Designing a minibinder against a plasmid stabilization protein

The target was a plasmid stabilization protein from Cytophagales, and the starting design was a minibinder of 88 residues.

Target sequence: MRVIYTDQSIDSLEEALEFVVEKQKLSPEQASSLKSSLLDRADSLVINPLKGQQEEYLKDLKEGHRRIIEGHFKIIYKIENEAVYITDFFNSRQSPAKMKG

Starting binder sequence: QVYERATPEQQKENEKKLKEFLKEIRKKFKEIEEKKEKTEEDKEFLKEQTKYARRLLRRVPFDLAKEDQKEFFVQLFALIKKGKKLLQ

This is the structural model for those sequences.
């Protein structure tokens, strides 16, 4: 089982890091540490891909999106073709309409 | 696209290239900052290098050894911020 990071998820992660530095006043050092923690957390899904809860906001997509939580972030993923696809790093302080599957 | 972590040998080469990039581009951004007027060539250079620096930033966790990631993340972030400011 592999963890695959989509371009969409990495775009979301970079956008979220810019937001926390610019709007929430985290230092670049803190943003780097946050990025590392989120990626390590997502990597851990290889061991137990089913540990995340079904993501209710994306339920209408009917693609089986799940999430795990790290701090104020939801790590959104789905299991497809024997791989874990990370589709979003969603900051819960943002509008749920921005969440991506 | 798939993001995968580099091997130790690739990490060493990627670090070398990134150090050279940061050294060169910081110098050029400073030279542009010190000019009285920016040429259209200066503006295009700022745009292209800021865009490239963003691509490098997103690859830091995959291209570099973990112990180096914070240092290079901070340097690239500062470079991008300066590039955006100089384009205002």
């Amino acid at each position: 089982m592999r963890v695959i990071y989509t371009d969409q998820s990495i775009d979301s992660l970079e956008e979220a890091l810019e937001f926390v530095v610019e709007k929430q006043k985290l230092s670049p050092e803190q943003a780097s540490s946050l990025k590392s923690s989120l990626l390590d957390r997502a990597d851990s899904l290889v061991i137990n891909p089913l540990k995340g809860q079904q993501e209710e906001y994306l339920k209408d997509l009917k693609e089986g999106h799940r999430r795990i939580i790290e701090g104020h972030f939801k790590i959104i993923y789905k299991i497809e073709n024997e791989a874990v696809y990370i589709t979003d790093f969603f900051n819960s302080r943002q509008s749920p309409a921005k969440m991506k599957g | 696209q798939v993001y995968e972590r580099a091997t130790p040998e690739q990490q060493k080469e990627n670090e070398k290239k990134l150090k050279e990039f940061l050294k060169e581009i910081r110098k050029k951004f400073k030279e542009i900052e010190e000019k009285k007027e920016k040429t259209e060539e200066d503006k295009e250079f700022l745009k292209e290098q800021t865009k490239y620096a963003r691509r490098l930033l997103r690859r830091v966790p995959f291209d570099l050894a973990k112990e180096d990631q914070k240092e290079f993340f901070v340097q690239l972030f500062a470079l991008i911020k300066k590039g955006k400011k100089l384009l205002q």

The site on the target was mostly helical, with Ile4, Tyr5 and Tyr85 contributed by strands. It mixed nonpolar residues, including Ile10, Leu17, Val21 and Pro28, with acidic ones such as Asp7, Asp11, Glu14 and Glu18. The binder met it with an N-terminal loop and helices 2 and 3.

All structures and binding outcomes here were computed, not measured. Each trial mutated the best design so far, called the reference, and was judged against it.

1. With lysine 81 changed to methionine in helix 3, predicted binding dropped. The lysine had no stable contact with the target, yet the variant could not be placed with confidence, so the contacts offered no explanation. The starting design remained the reference.

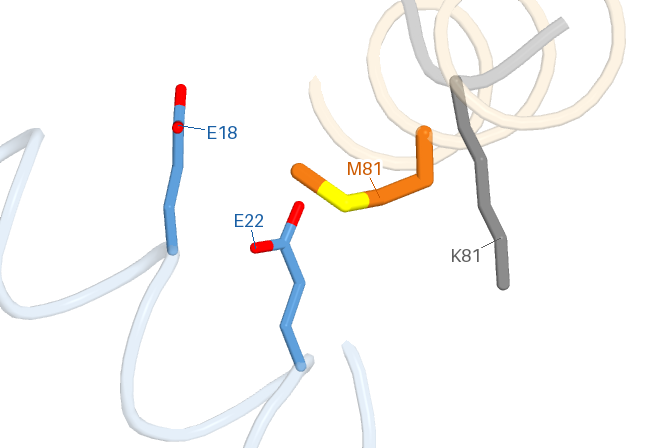
Lysine 81 to methionine beside target Glu18 and Glu22, with the old side chain gray, the new one orange and target residues blue. In every panel, a dashed line is a polar contact in that particular model; the text counts only contacts that most of the models share.

2. For the variant combining tyrosine 3 to valine in the loop with phenylalanine 77 to methionine and alanine 78 to glutamate in helix 3, the modelled interface bound better. Tyr3 had touched the target's Tyr5, Asp7 and Ile10, hydrogen bonding to Asp7. Val3 stayed against Asp7 and Ile10 and formed a backbone hydrogen bond with Tyr5, in keeping with valine's preference for extended chains. Position 77 traded the target's Val21 for Ala31 while keeping Pro28, which Glu78 now grazed. The binder's Glu4 lost its salt bridge to target Arg2. No mutation could be credited alone, and all three were carried forward.

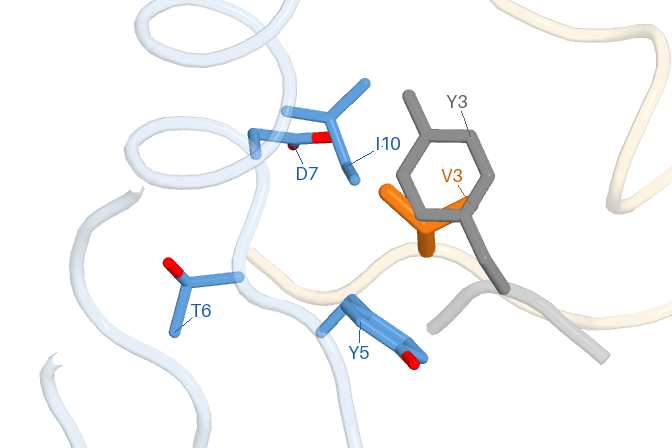
Tyrosine 3 to valine, with target Tyr5, Thr6, Asp7 and Ile10.

3. A variant with arginine 5 to methionine in the loop, plus arginine 54 to lysine and phenylalanine 62 to isoleucine in helix 2, was expected to lose much of its affinity. The arginines had formed salt bridges with the target's Asp43 and Glu18, respectively, and the phenylalanine had rested on its Tyr5 and Ile10. No reliable complex emerged to show which change mattered.

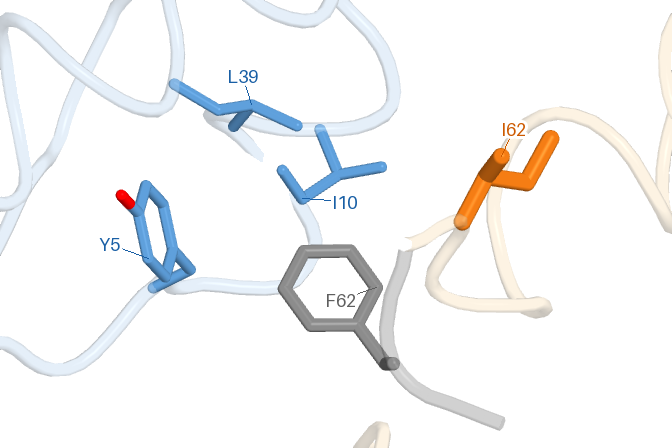
Phenylalanine 62 to isoleucine, overlaid on the reference pose near target Tyr5, Ile10 and Leu39.

4. Given lysine 81 to methionine again, now on the reference from trial 2, predicted binding rose. Where lysine had made no lasting contact, methionine lay against the target's Glu18, Val21 and Glu22, plausibly covering the valine and the glutamates' carbon stems. The binder's Leu57 and Arg58 gave up bonds to target Lys35 and Asp7 for contacts with Glu14, and its Phe73 gained target Leu17. The mutation was kept, its value apparently dependent on the earlier changes.

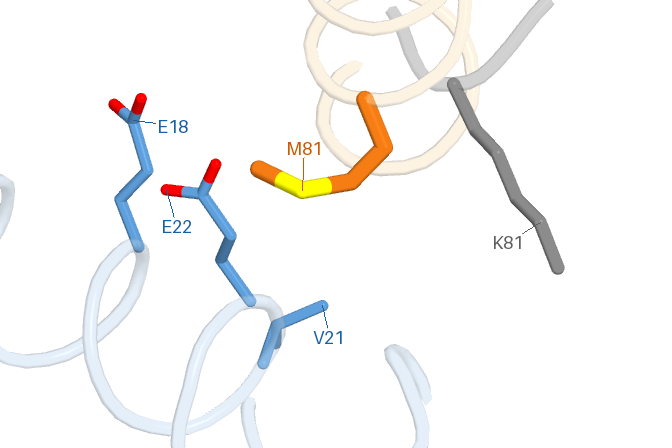
Lysine 81 to methionine, with target Glu18, Val21 and Glu22.

5. For the glutamine 49 to lysine variant, the computed interface bound better. Neither residue at this helix 2 position steadily touched the target, so the contacts did not explain the gain, though added positive charge may suit an acidic site. This became the reference.

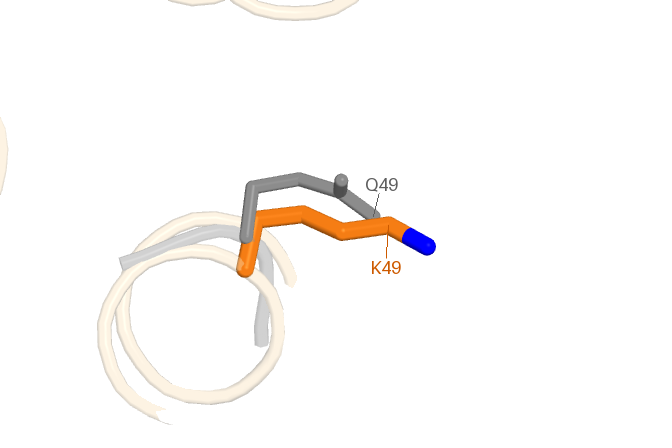
Glutamine 49 to lysine, with no target residue near enough to draw.

6. The methionine 77 to tyrosine variant was predicted to lose affinity. By now Met77 was nestled among the target's Leu17, Glu18, Val21 and Pro28, whereas tyrosine reached only Pro28 and Ala31. A flexible chain probably followed this surface better than a rigid ring. Methionine stayed.

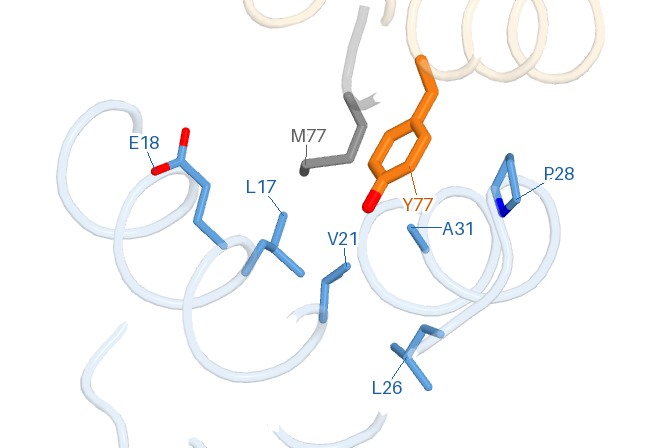
Methionine 77 to tyrosine, among target Leu17, Glu18, Val21, Pro28 and Ala31.

7. With phenylalanine 62 changed to tyrosine, modelled binding dropped sharply. The ring lost its steady hold on the target's Tyr5 and Ile10, and the binder's loop lost contacts with target Ile4, Asp7 and Tyr85. The only addition was a hydroxyl, which may have been costly to bury in this nonpolar spot.

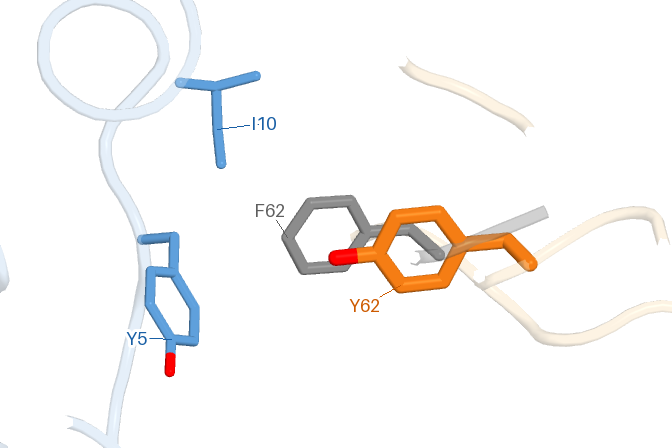
Phenylalanine 62 to tyrosine, beside target Tyr5 and Ile10.

8. For the variant carrying glutamine 1 to methionine, phenylalanine 73 to arginine and methionine 77 to lysine, the predicted interface bound far worse. Gln1 had held the loop's tip against target Asp7, while Phe73 in helix 3 had covered the target's Leu17, Ala31, Ser32 and Lys35. The variant had no dependable placement. Putting two charges on the largely nonpolar patch under helix 3 was a plausible cause, though not an isolated one.

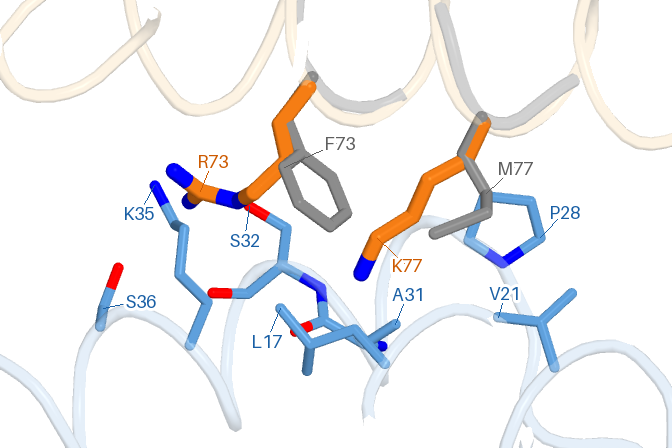
Phenylalanine 73 to arginine and methionine 77 to lysine, overlaid on the reference pose near target Leu17, Val21, Pro28 and Ala31.

9. The valine 2 to leucine variant was expected to lose a great deal of affinity. Leucine kept this loop position's contacts with the target's Ile4 and Tyr85 and added Thr6, but the binder's Arg58 lost its packing against target Asp11 and its salt bridge to Glu14. The longer side chain may have nudged the binder out of position.

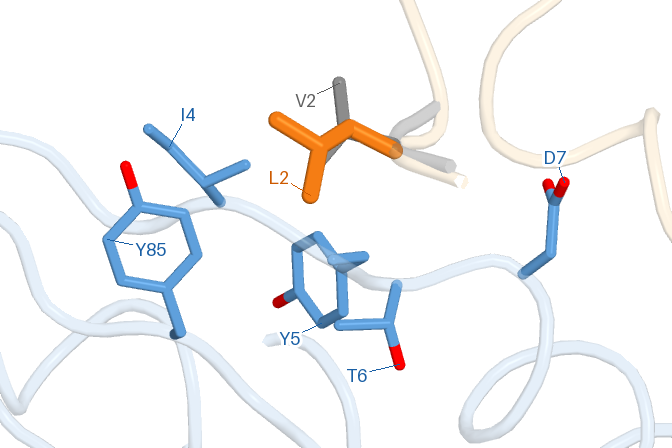
Valine 2 to leucine, near target Ile4, Thr6 and Tyr85.

10. Given arginine 58 to methionine in helix 2, with lysine 70 to threonine and glutamate 78 to leucine in helix 3, computed binding fell steeply. Met58 touched the target's Ile10, Leu13, Glu14 and Leu17 but could not replace arginine's salt bridges to Asp11 and Glu14. Thr70 hydrogen bonded to target Ser32, which lysine had only brushed, and Leu78 stayed on target Pro28 while removing a negative charge near Glu29. The lost bridges may have outweighed those gains.

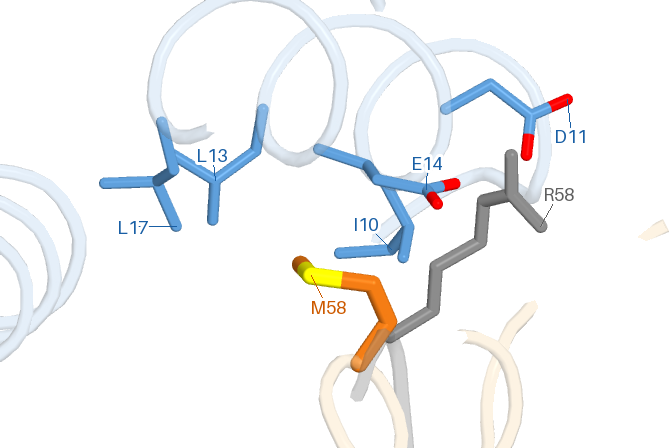
Arginine 58 to methionine, with target Ile10, Asp11, Leu13, Glu14 and Leu17.

11. For the variant with valine 2 to leucine, glutamine 75 to glutamate and methionine 77 to lysine, the modelled interface bound far worse. Its position on the target was uncertain. Gln75 in helix 3 had made no stable contact, but Val2 and Met77 had both covered nonpolar surface. Leu2 had already done badly alone, so the other mutations' share was unclear.

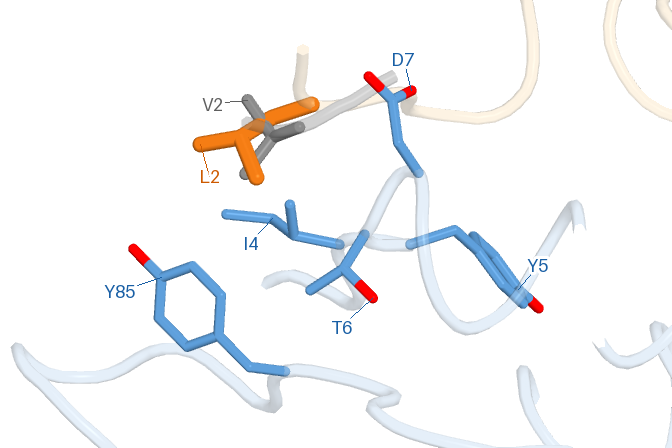
Valine 2 to leucine, alongside target Ile4, Tyr5, Thr6, Asp7 and Tyr85.

12. The valine 74 to alanine variant was predicted to suffer a large loss of affinity. Alanine still met the target's Pro28 and Glu29 from helix 3, but the binder's loop lost packing against target Tyr5, Ile10 and Tyr85. Valine's bulk perhaps helped seat the whole binder.

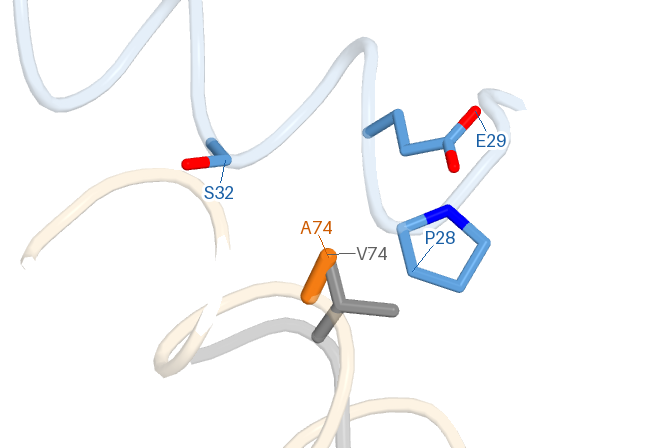
Valine 74 to alanine, with target Pro28, Glu29 and Ser32.

13. With valine 2 changed to methionine, predicted binding dropped. Methionine still touched the target's Ile4 and Tyr85, but the binder's Val3 slipped off target Ile10. Together with the larger loss for leucine, this suggested that position 2 suited a short side chain branched close to the backbone.

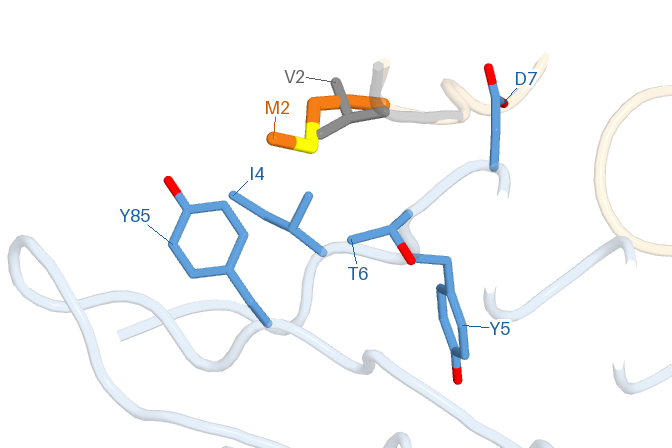
Valine 2 to methionine, near target Ile4 and Tyr85.

14. For the variant combining valine 3 to leucine, valine 74 to tryptophan and methionine 77 to isoleucine, the computed interface bound far worse. Val3 had fitted against the target's Tyr5 and Ile10, and the other two around its Pro28. All three stayed hydrophobic, which pointed to size or shape, but there was no trustworthy complex to confirm it.

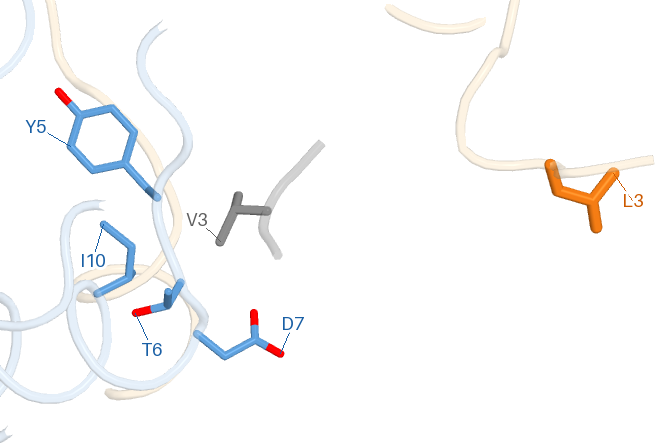
Valine 3 to leucine, overlaid on the reference pose near target Tyr5, Thr6, Asp7 and Ile10.

15. The arginine 58 to valine variant was expected to lose much of its affinity. Valine still reached the target's Ile10 and Glu14, but the salt bridges to Asp11 and Glu14 were gone. This single mutation supported the inference from trial 10 that these acids favored a long, positively charged partner.

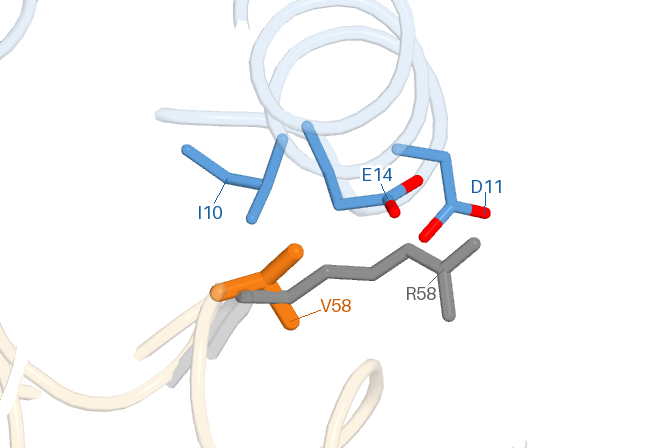
Arginine 58 to valine, with target Ile10, Asp11 and Glu14.

16. Given glutamine 1 to methionine alone, modelled binding fell sharply. Both residues touched the target's Asp7 and shared a backbone hydrogen bond with it, so local contacts did not explain the result. The effect may have been indirect, since the binder's Val3 lost target Ile10 and its Arg58 lost the bridge to target Glu14.

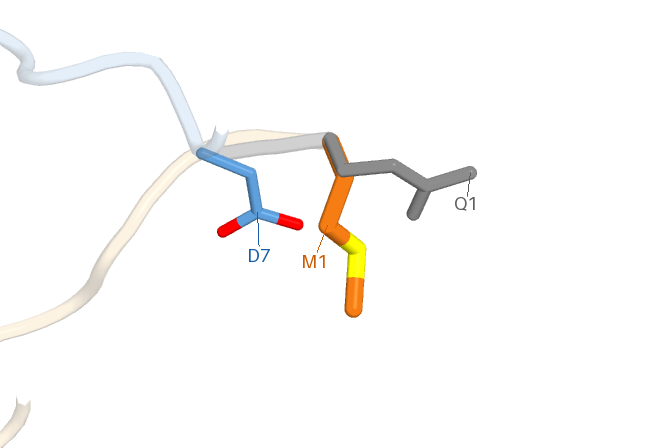
Glutamine 1 to methionine, beside target Asp7.

17. For the variant with leucine 57 to glutamine and arginine 59 to tyrosine in helix 2, plus phenylalanine 73 to lysine, the predicted interface bound far worse. Leu57 had leaned on the target's Glu14, while Arg59 had no regular partner. As in trial 8, a charge replaced the ring covering target Leu17 and Ala31 and no convincing complex formed, but neither trial tested that change alone.

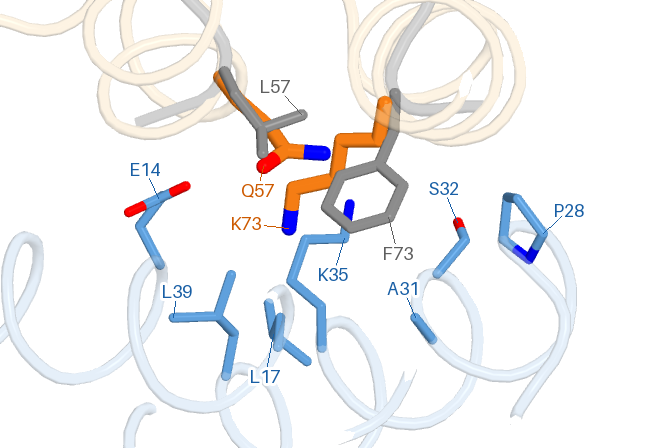
Phenylalanine 73 to lysine and leucine 57 to glutamine, overlaid on the reference pose near target Glu14, Leu17, Ala31 and Lys35.

18. The arginine 5 to histidine variant was predicted to lose a great deal of affinity. Arginine had only skimmed the target's Tyr5 and Asp43. Histidine made no lasting contact, and the binder's Arg58 lost its bridge to target Glu14. Arginine's charge and reach may have mattered more than its light contacts suggested.

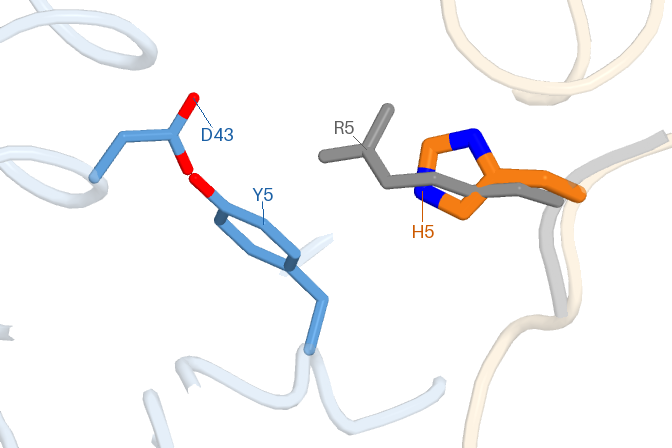
Arginine 5 to histidine, with target Tyr5 and Asp43.

The best design was the reference from trial 5, predicted to bind far better than the start and with a confidently modelled interface. It carried tyrosine 3 to valine, glutamine 49 to lysine, phenylalanine 77 to methionine, alanine 78 to glutamate and lysine 81 to methionine.

Final binder sequence: QVVERATPEQQKENEKKLKEFLKEIRKKFKEIEEKKEKTEEDKEFLKEKTKYARRLLRRVPFDLAKEDQKEFFVQLMELIMKGKKLLQ

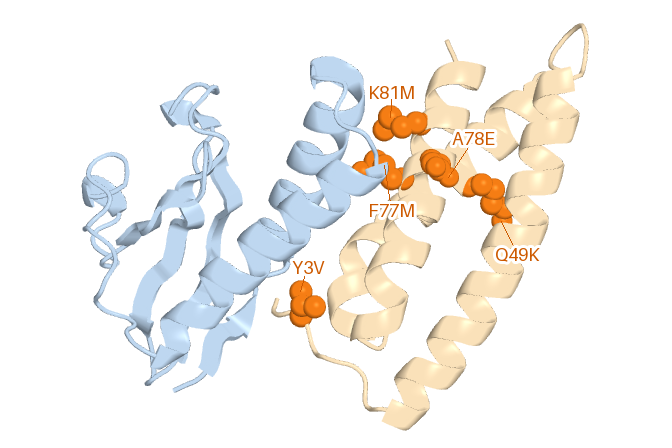
The final complex, with the target pale blue, the binder pale orange and side chains that differ from the start as orange spheres.

Against this target, the predictions favored a closely fitted binder loop, with Gln1 and Val3 bonding to the target's backbone, a compact Val2 against its strands and arginine at position 5. On helix 2, they favored Arg54 and Arg58 facing the target's Asp11, Glu14 and Glu18, and a plain phenyl ring at position 62. Lys49 helped without a steady contact. On helix 3, they favored a nonpolar face of Phe73, Val74, Met77 and Met81 over the target's Leu17, Val21, Pro28 and Ala31, bordered by the binder's Lys84 pairing with target Glu18 and Glu22.

The predictions argued against methionine at binder position 1, longer side chains at 2, histidine at 5, an uncharged residue at 58, tyrosine at 62 or 77, and alanine at 74. Charges at 73 and 77 also looked unfavorable, though they were tried only alongside other mutations.